The target was a GFO/IDH/MocA-like oxidoreductase domain-containing protein from Brevibacillus, possibly just one domain of it. The site was a stretch of β-strands and neighbouring loops, with both hydrophobic and charged side chains.

Target sequence: MVKVVVARPRETGDRYQEAWSKVRAAEVVGYADSLAILRELLHEKEVDVVDILSSAEESTEWIALAAKERKHVICGAGGQLGHIALRKAKELCEVREVQLVLGSSLRFSPEYVQAREQVRQGAIGKPGVIRVRRSAPAPEAGIAKGCIFHELGVAEFDWLRWTFGEVVRVMARRVKHTDEFGLEREYALVMLRMVDGTIAHVELSWAEASERAAFEITGDAGMIQHDSHDSQPILWQTNKRLDQKVPCWERFAHLAQIERERSFREQVVSCLSTHEALAITPEDILQAQKIAQATRQSAESGQPVQLIDGGDSI

The starting design, a 67-residue minibinder, met the site with helices 1 and 3: MSEFDKLLDELFMLAGRVLVADKEEKKELKKEYDKLRARIEKYIDESKTPREQIIFNYMFNIVENLV

Predicted complex (target, then binder):
């Protein structure tokens, strides 16, 4: 039975409490909404894992405390940490011999995992070209937004590297324009060359009404397609119960999010209990961030950028 | 480095230059592209590798839609 403390639960509502309640091999033994309370719980109770629900900016102190107390760490927003902060968190957890598990990884998305497994099994022969689209609504005015290559791209770059191999060259273009209502929209095109010659074409957009993720993989014996909008229509069409305050598709999106969070936590608990390797490590995210940095450099310079083997830049 | 790797690298670099080029630069790049495409088509005809043909045809479409 894995013992869990949930940190900073006030900002995330009840979906994480509901997700943990459905993980049979885990027990939530406490909740901490301050570092002082977390430290107290870690000394009073037997704790294996701290689940940090804070923003990425706030998470570094929480990660540091848990790691210093030699507890495993789940941090859902940690994949959005800046490169230096994430490297420091990774190194601290390594020194303390604890796991740092970052959320929001496509390595836990069923559609992306299934596509990778089909590619590995040779279902489409050898892949040659991948087209990827990731879009979201533009961030609201006055809310700080990051770089589009980092905020939308890192997860896709990680999945592409994990599935198709190391990225050796990138080329990117970024375009901003203000629409007729004064909202700034941003769009980016990215081309990646993998070491074996596989080409990925990635479209990132802060110009859409809703979130969307899609990919198309073309191999010499077939193709695989996915579009997140296709994944939801069946549930919406069969739901006869209407919530007059919330549209049906928003309600189904909320329930699907709860199940994704449960499944992720169940997989983490399983890996920790069996001492099996997790699907993703902080180093994998650091490598994807280096790809995102290279795409930003390319967009700014107007030149392709070559990556050193493993994507390391000093 | 295989002949495939060399030709793909040249095409990728050219595509990157076309992606950010203005109309005047694209005119010069078109001439470079025509020469490179001819070399690649000769390679494809000799190698007859379906995967490589998929990759090059995709890249050709990218460059031609930009120029």

All structures and binding outcomes here were predicted by computer, and none was measured. Each step mutated the parent sequence, meaning the best binder up to that point.

Step 1 was D9→I in helix 1, where the aspartate formed salt bridges with target R169 and R193. Computed binding went down sharply. The binder could not be placed reliably, probably because isoleucine offered those arginines no countercharge.

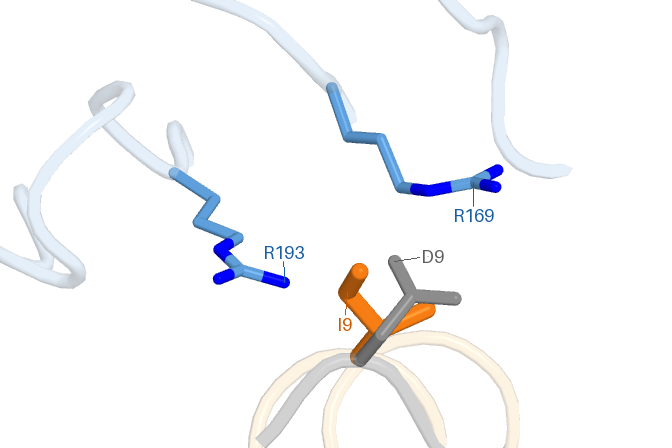
D9→I overlaid on the parent's pose near target R169 and R193, with the old side chain gray, the new one orange and target residues blue. The close-ups each come from a single predicted structure, whose polar contacts are dashed; the description keeps to bonds found in a majority of the models.

Step 2 combined L8→I + R51→E. L8 lay against target R193, G197 and I199. R51, in helix 3, touched target K126 and D220, formed a salt bridge with D196, and hydrogen-bonded to T198 and the backbones of P127 and D196. The pair ranked far lower, with no dependable binding geometry. Glutamate may have been repelled by the two aspartates, though either mutation could have contributed.

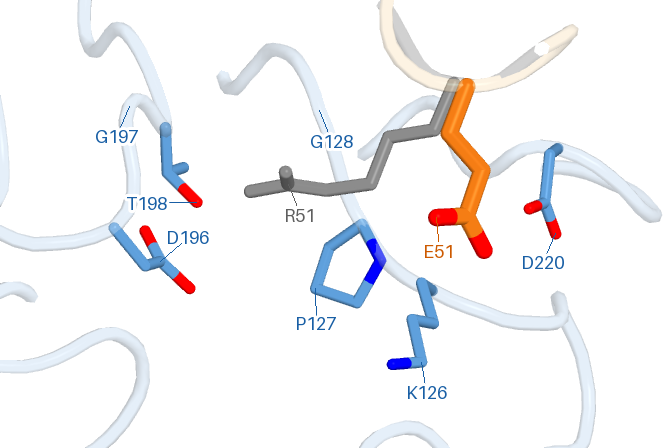
R51→E overlaid on the parent's pose near target D196, T198 and D220.

Step 3 tried F12→L + R51→V, changing that same arginine and a helix 1 ring that covered target R169, V170, M171, M191, L192, R193 and I199. This was predicted to bind much worse. L12 reached only M171 and M191, while V51 kept K126 and D220 but made no polar bonds. Binder F4 and L8 also slipped off target G197. Both reduced packing and lost bonds were plausible causes.

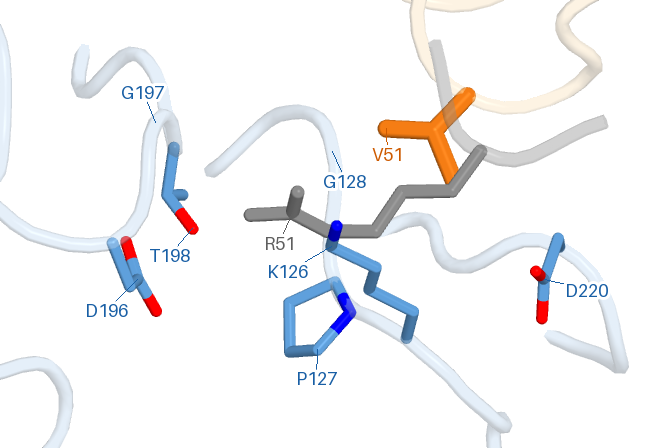
R51→V beside target K126, D196 and D220.

Step 4 was D5→L + M13→I. D5 made a salt bridge and a backbone hydrogen bond with target R193, and M13 rested on target R169 and P304. The variant came out ahead in the prediction and became the parent sequence. L5 now touched target D196, and I13 kept R169. Removing a negative charge near D196 may have helped, but neither mutation was tested alone.

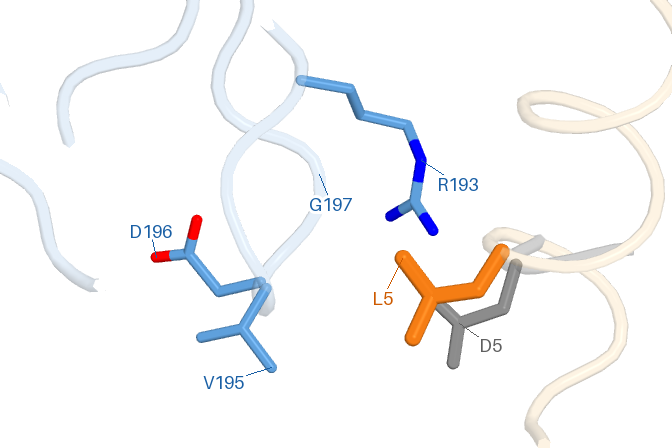
D5→L beside target R193 and D196.

Step 5, L5→V, shortened the leucine touching target D196. Computed binding was about the same, and leucine stayed. Valine only grazed target R193, V195, D196 and G197, while binder D9 gained packing against R193. The leucine's contact apparently mattered little.

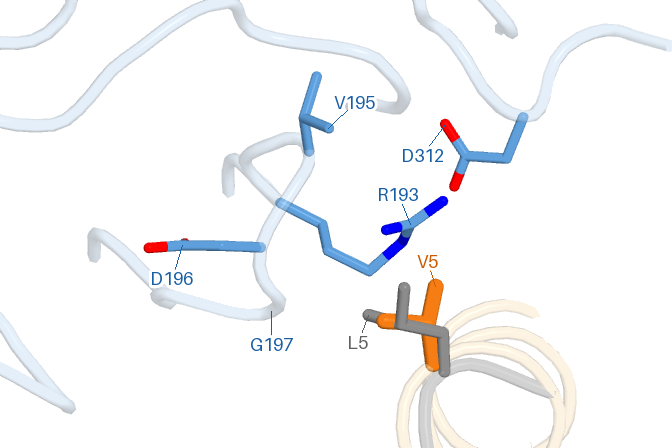
L5→V beside target R193, V195, D196 and G197.

Step 6 paired I13→Y + I55→R, whose isoleucines contacted target R169 and G128, respectively. The mutations were predicted to impair binding severely, and the binder's placement became uncertain. A long, charged side chain may have fitted poorly against the strand at G128, but the bulky tyrosine could also have been responsible.

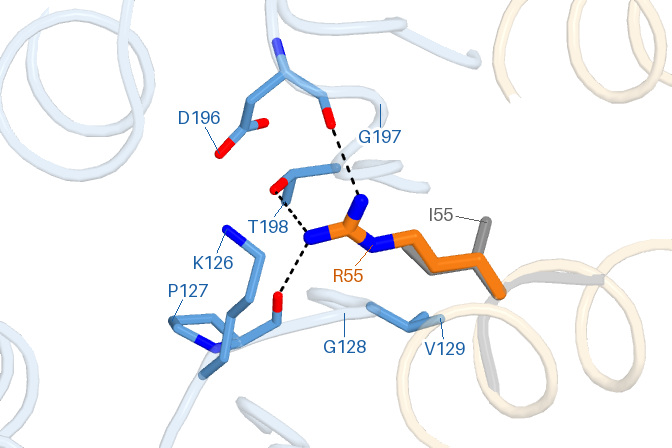
I55→R near target P127, G128 and V129.

In step 7, R51→S replaced the arginine bonded to target P127, D196 and T198. It ranked far lower. Serine still touched target K126 and D220 but made none of those bonds, presumably because it was short and uncharged. Binder L8 also lost target I199, and binder F12 lost target L192.

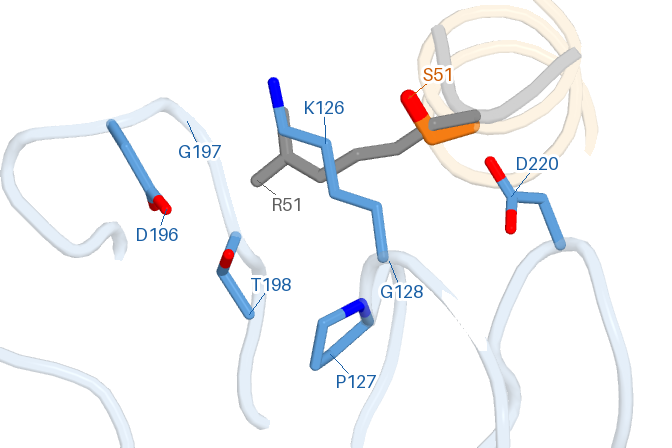
R51→S among target K126, P127, D196, T198 and D220.

Step 8, L19→A, trimmed a helix 1 residue lying on target M171 and R173. The prediction hardly moved, and the parent sequence was kept. Alanine merely brushed R173, and binder L5 lost target D196, suggesting that these contacts were dispensable.

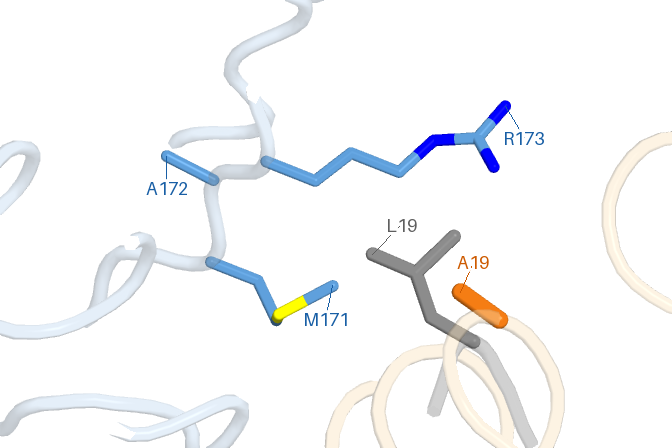
L19→A beside target M171 and R173.

Step 9 was R17→A, at a helix 1 position in faint contact with target Q303. Computed binding dropped steeply, and no reliable complex emerged. So small a contact did not explain the result.

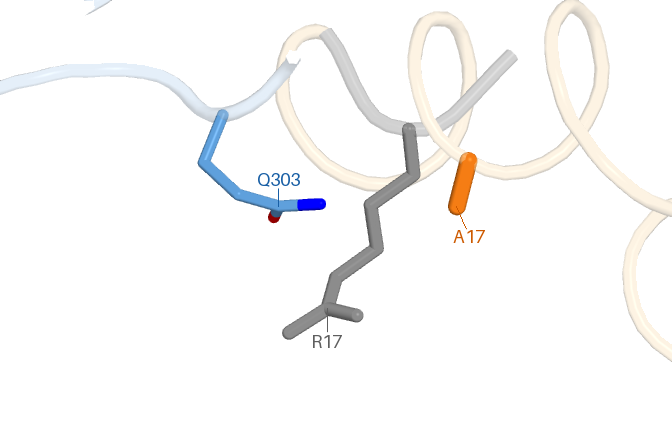
R17→A overlaid on the parent's pose near target Q303.

Step 10, R51→H, exchanged the salt-bridge partner of target D196 for a polar ring. It came out far behind in the prediction. Histidine retained target K126 and D220 without the salt bridge or hydrogen bonds. Being shorter and mostly neutral, it probably could not stand in for arginine.

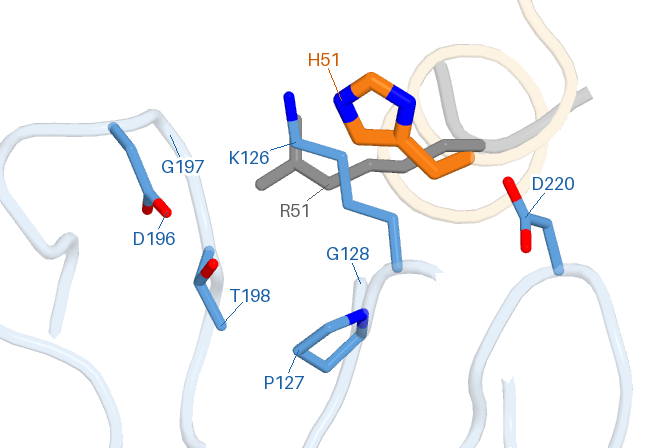
R51→H beside target K126, D196 and D220.

Step 11 tested R51→F, where the arginine lay along target K126 and D220 while making its polar bonds. Predicted binding was much worse, with no trustworthy pose. Phenylalanine offered bulk but no charge or side-chain hydrogen bonds, so packing alone seemed insufficient.

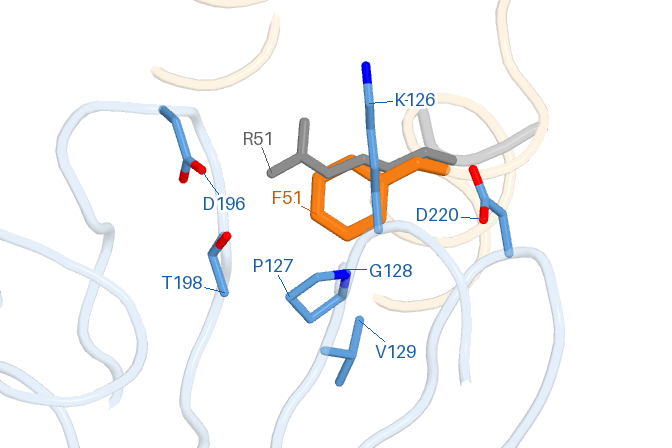
R51→F overlaid on the parent's pose near target K126, D196 and D220.

Step 12, L8→F, enlarged the residue seated on target R193, G197 and I199. The variant ranked much lower. F8 kept R193 and I199 but lost G197. Binder F12 came away from target L192 and I199, and binder L5 from target D196. The rigid ring likely disturbed the seating of helix 1.

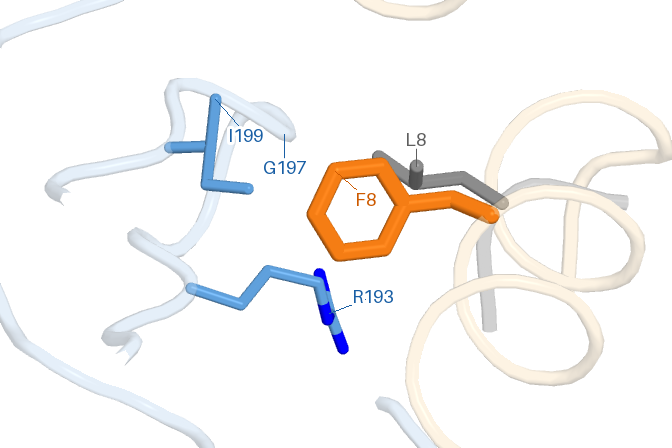
L8→F beside target R193, G197 and I199.

Step 13 combined V20→I + I62→D. V20 in helix 1 contacted target G302, and I62 in helix 3 lightly touched target M191 and H201. Computed binding fell a long way, leaving the pose unresolved. A charge near hydrophobic M191 may have been costly, although its effect could not be separated from the extra bulk at position 20.

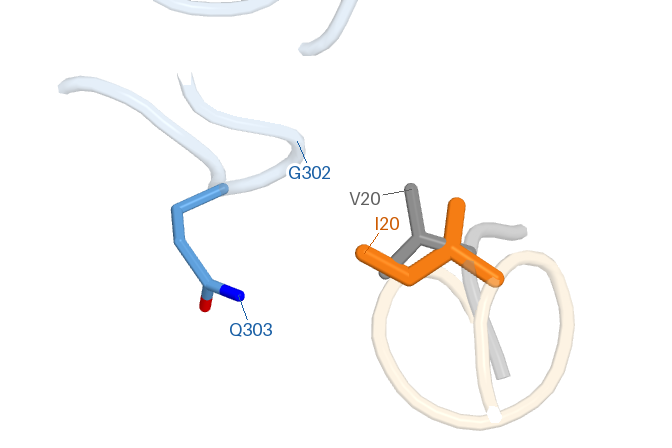
V20→I overlaid on the parent's pose near target G302 and Q303.

Step 14 was G16→A, at a helix 1 glycine that scarcely reached target M171, G302 and P304. It was predicted to improve binding and joined L5 and I13 in the parent sequence. Alanine settled against M171 and P304, although binder L5 loosened from target D196. The methyl group probably filled a small gap and may also have steadied the helix.

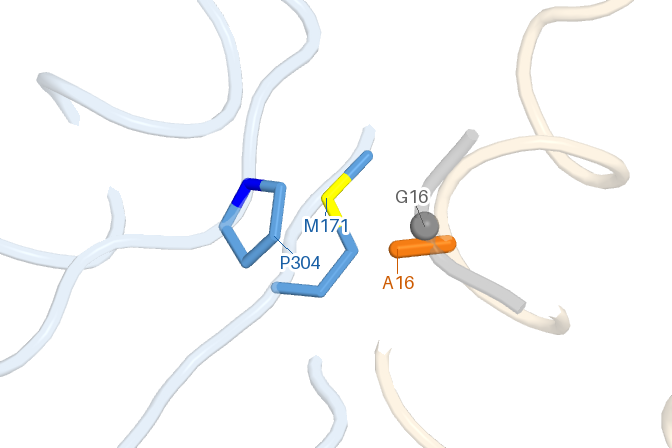
G16→A beside target M171 and P304.

Step 15, L5→G, removed a side chain that by then only skimmed target R193, V195, D196, G197 and G311. It ranked about level and was not carried forward. Glycine kept just a slight contact with R193. As with valine, this suggested that leucine's bulk contributed little.

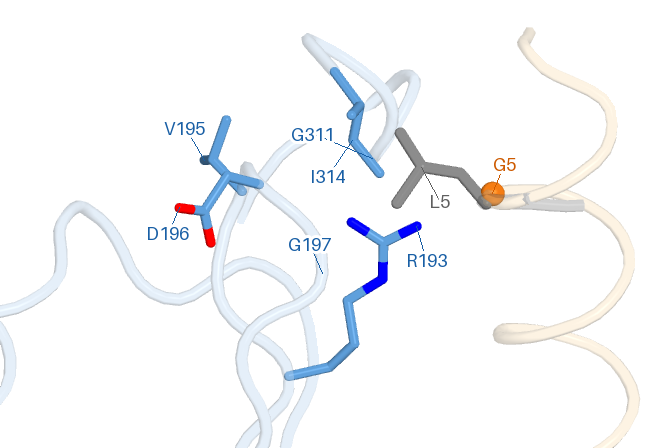
L5→G near target R193, D196 and G311.

Step 16 made R51→E alone, reversing the charge that paired with target D196. The design was predicted to bind far worse and could not be positioned with confidence. Glutamate was thus damaging without the L8→I of step 2, likely because it faced acidic target D196 and D220 and could not donate arginine's hydrogen bonds.

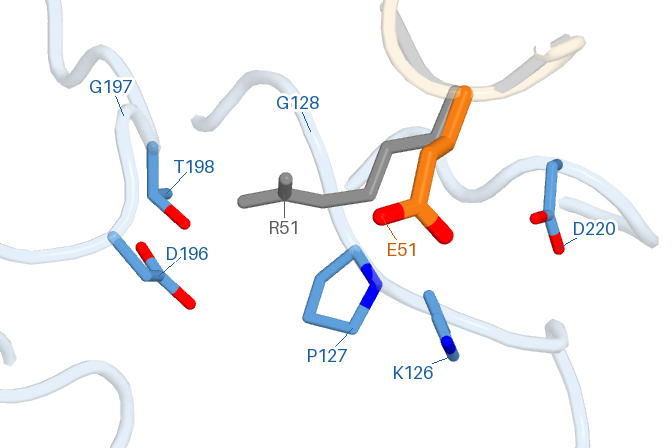
R51→E overlaid on the parent's pose among target P127, D196, T198 and D220.

Step 17 was F12→Y + A15→L in helix 1. F12 spanned target R169, V170, M171, M191, R193 and I199, while A15 just reached M191. Computed binding was essentially unchanged, so the parent sequence stayed. Y12 hydrogen-bonded to the backbones of target M171 and M191 and gained P304 but lost I199. L15 lay against both methionines, while binder L19 lost M171. The gains and losses may have cancelled.

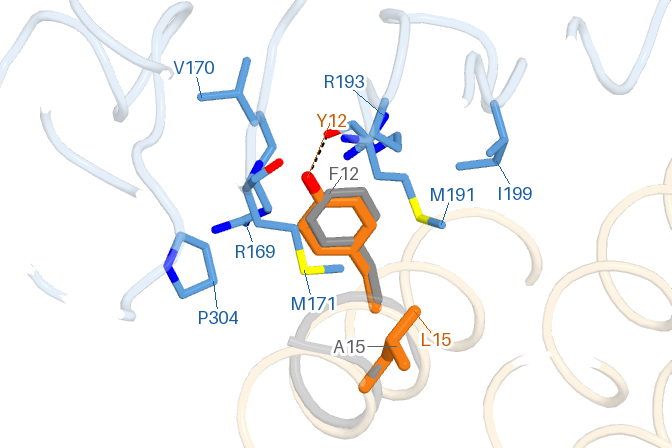
F12→Y + A15→L beside target M171, M191, I199 and P304.

The best design overall carried D5→L + M13→I + G16→A and was predicted to bind better than the start, with a confidently modelled interface: MSEFLKLLDELFILAARVLVADKEEKKELKKEYDKLRARIEKYIDESKTPREQIIFNYMFNIVENLV

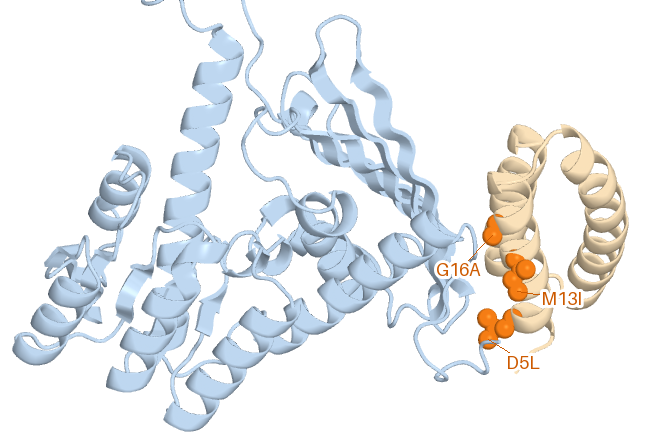
The final complex, with the target pale blue, the binder pale orange and side chains that differ from the start shown as orange spheres.

Taken together, the predictions favored a hydrophobic centre flanked by charged anchors. The clearest preference was for arginine at binder position 51, bonded to target P127, D196 and T198. Aspartate at position 9 paired with target R169 and R193. Between these anchors, the favored choices were leucine at 8 against target G197 and I199, an aromatic ring at 12 over target M171 and M191 (varied only in double mutants), and alanine at 16 against target M171 and P304. Binder I54, I55, Y58 and M59 completed the helix 3 face, with Y58 hydrogen-bonded to target H201, but none was mutated alone.

Binder positions 5 and 19 tolerated smaller side chains. The predictions argued against replacing R51, putting isoleucine at 9 or phenylalanine at 8, and cutting R17 back to alanine, despite its minimal contact. New charges at 55 and 62 also looked risky, though each was tried only alongside another mutation.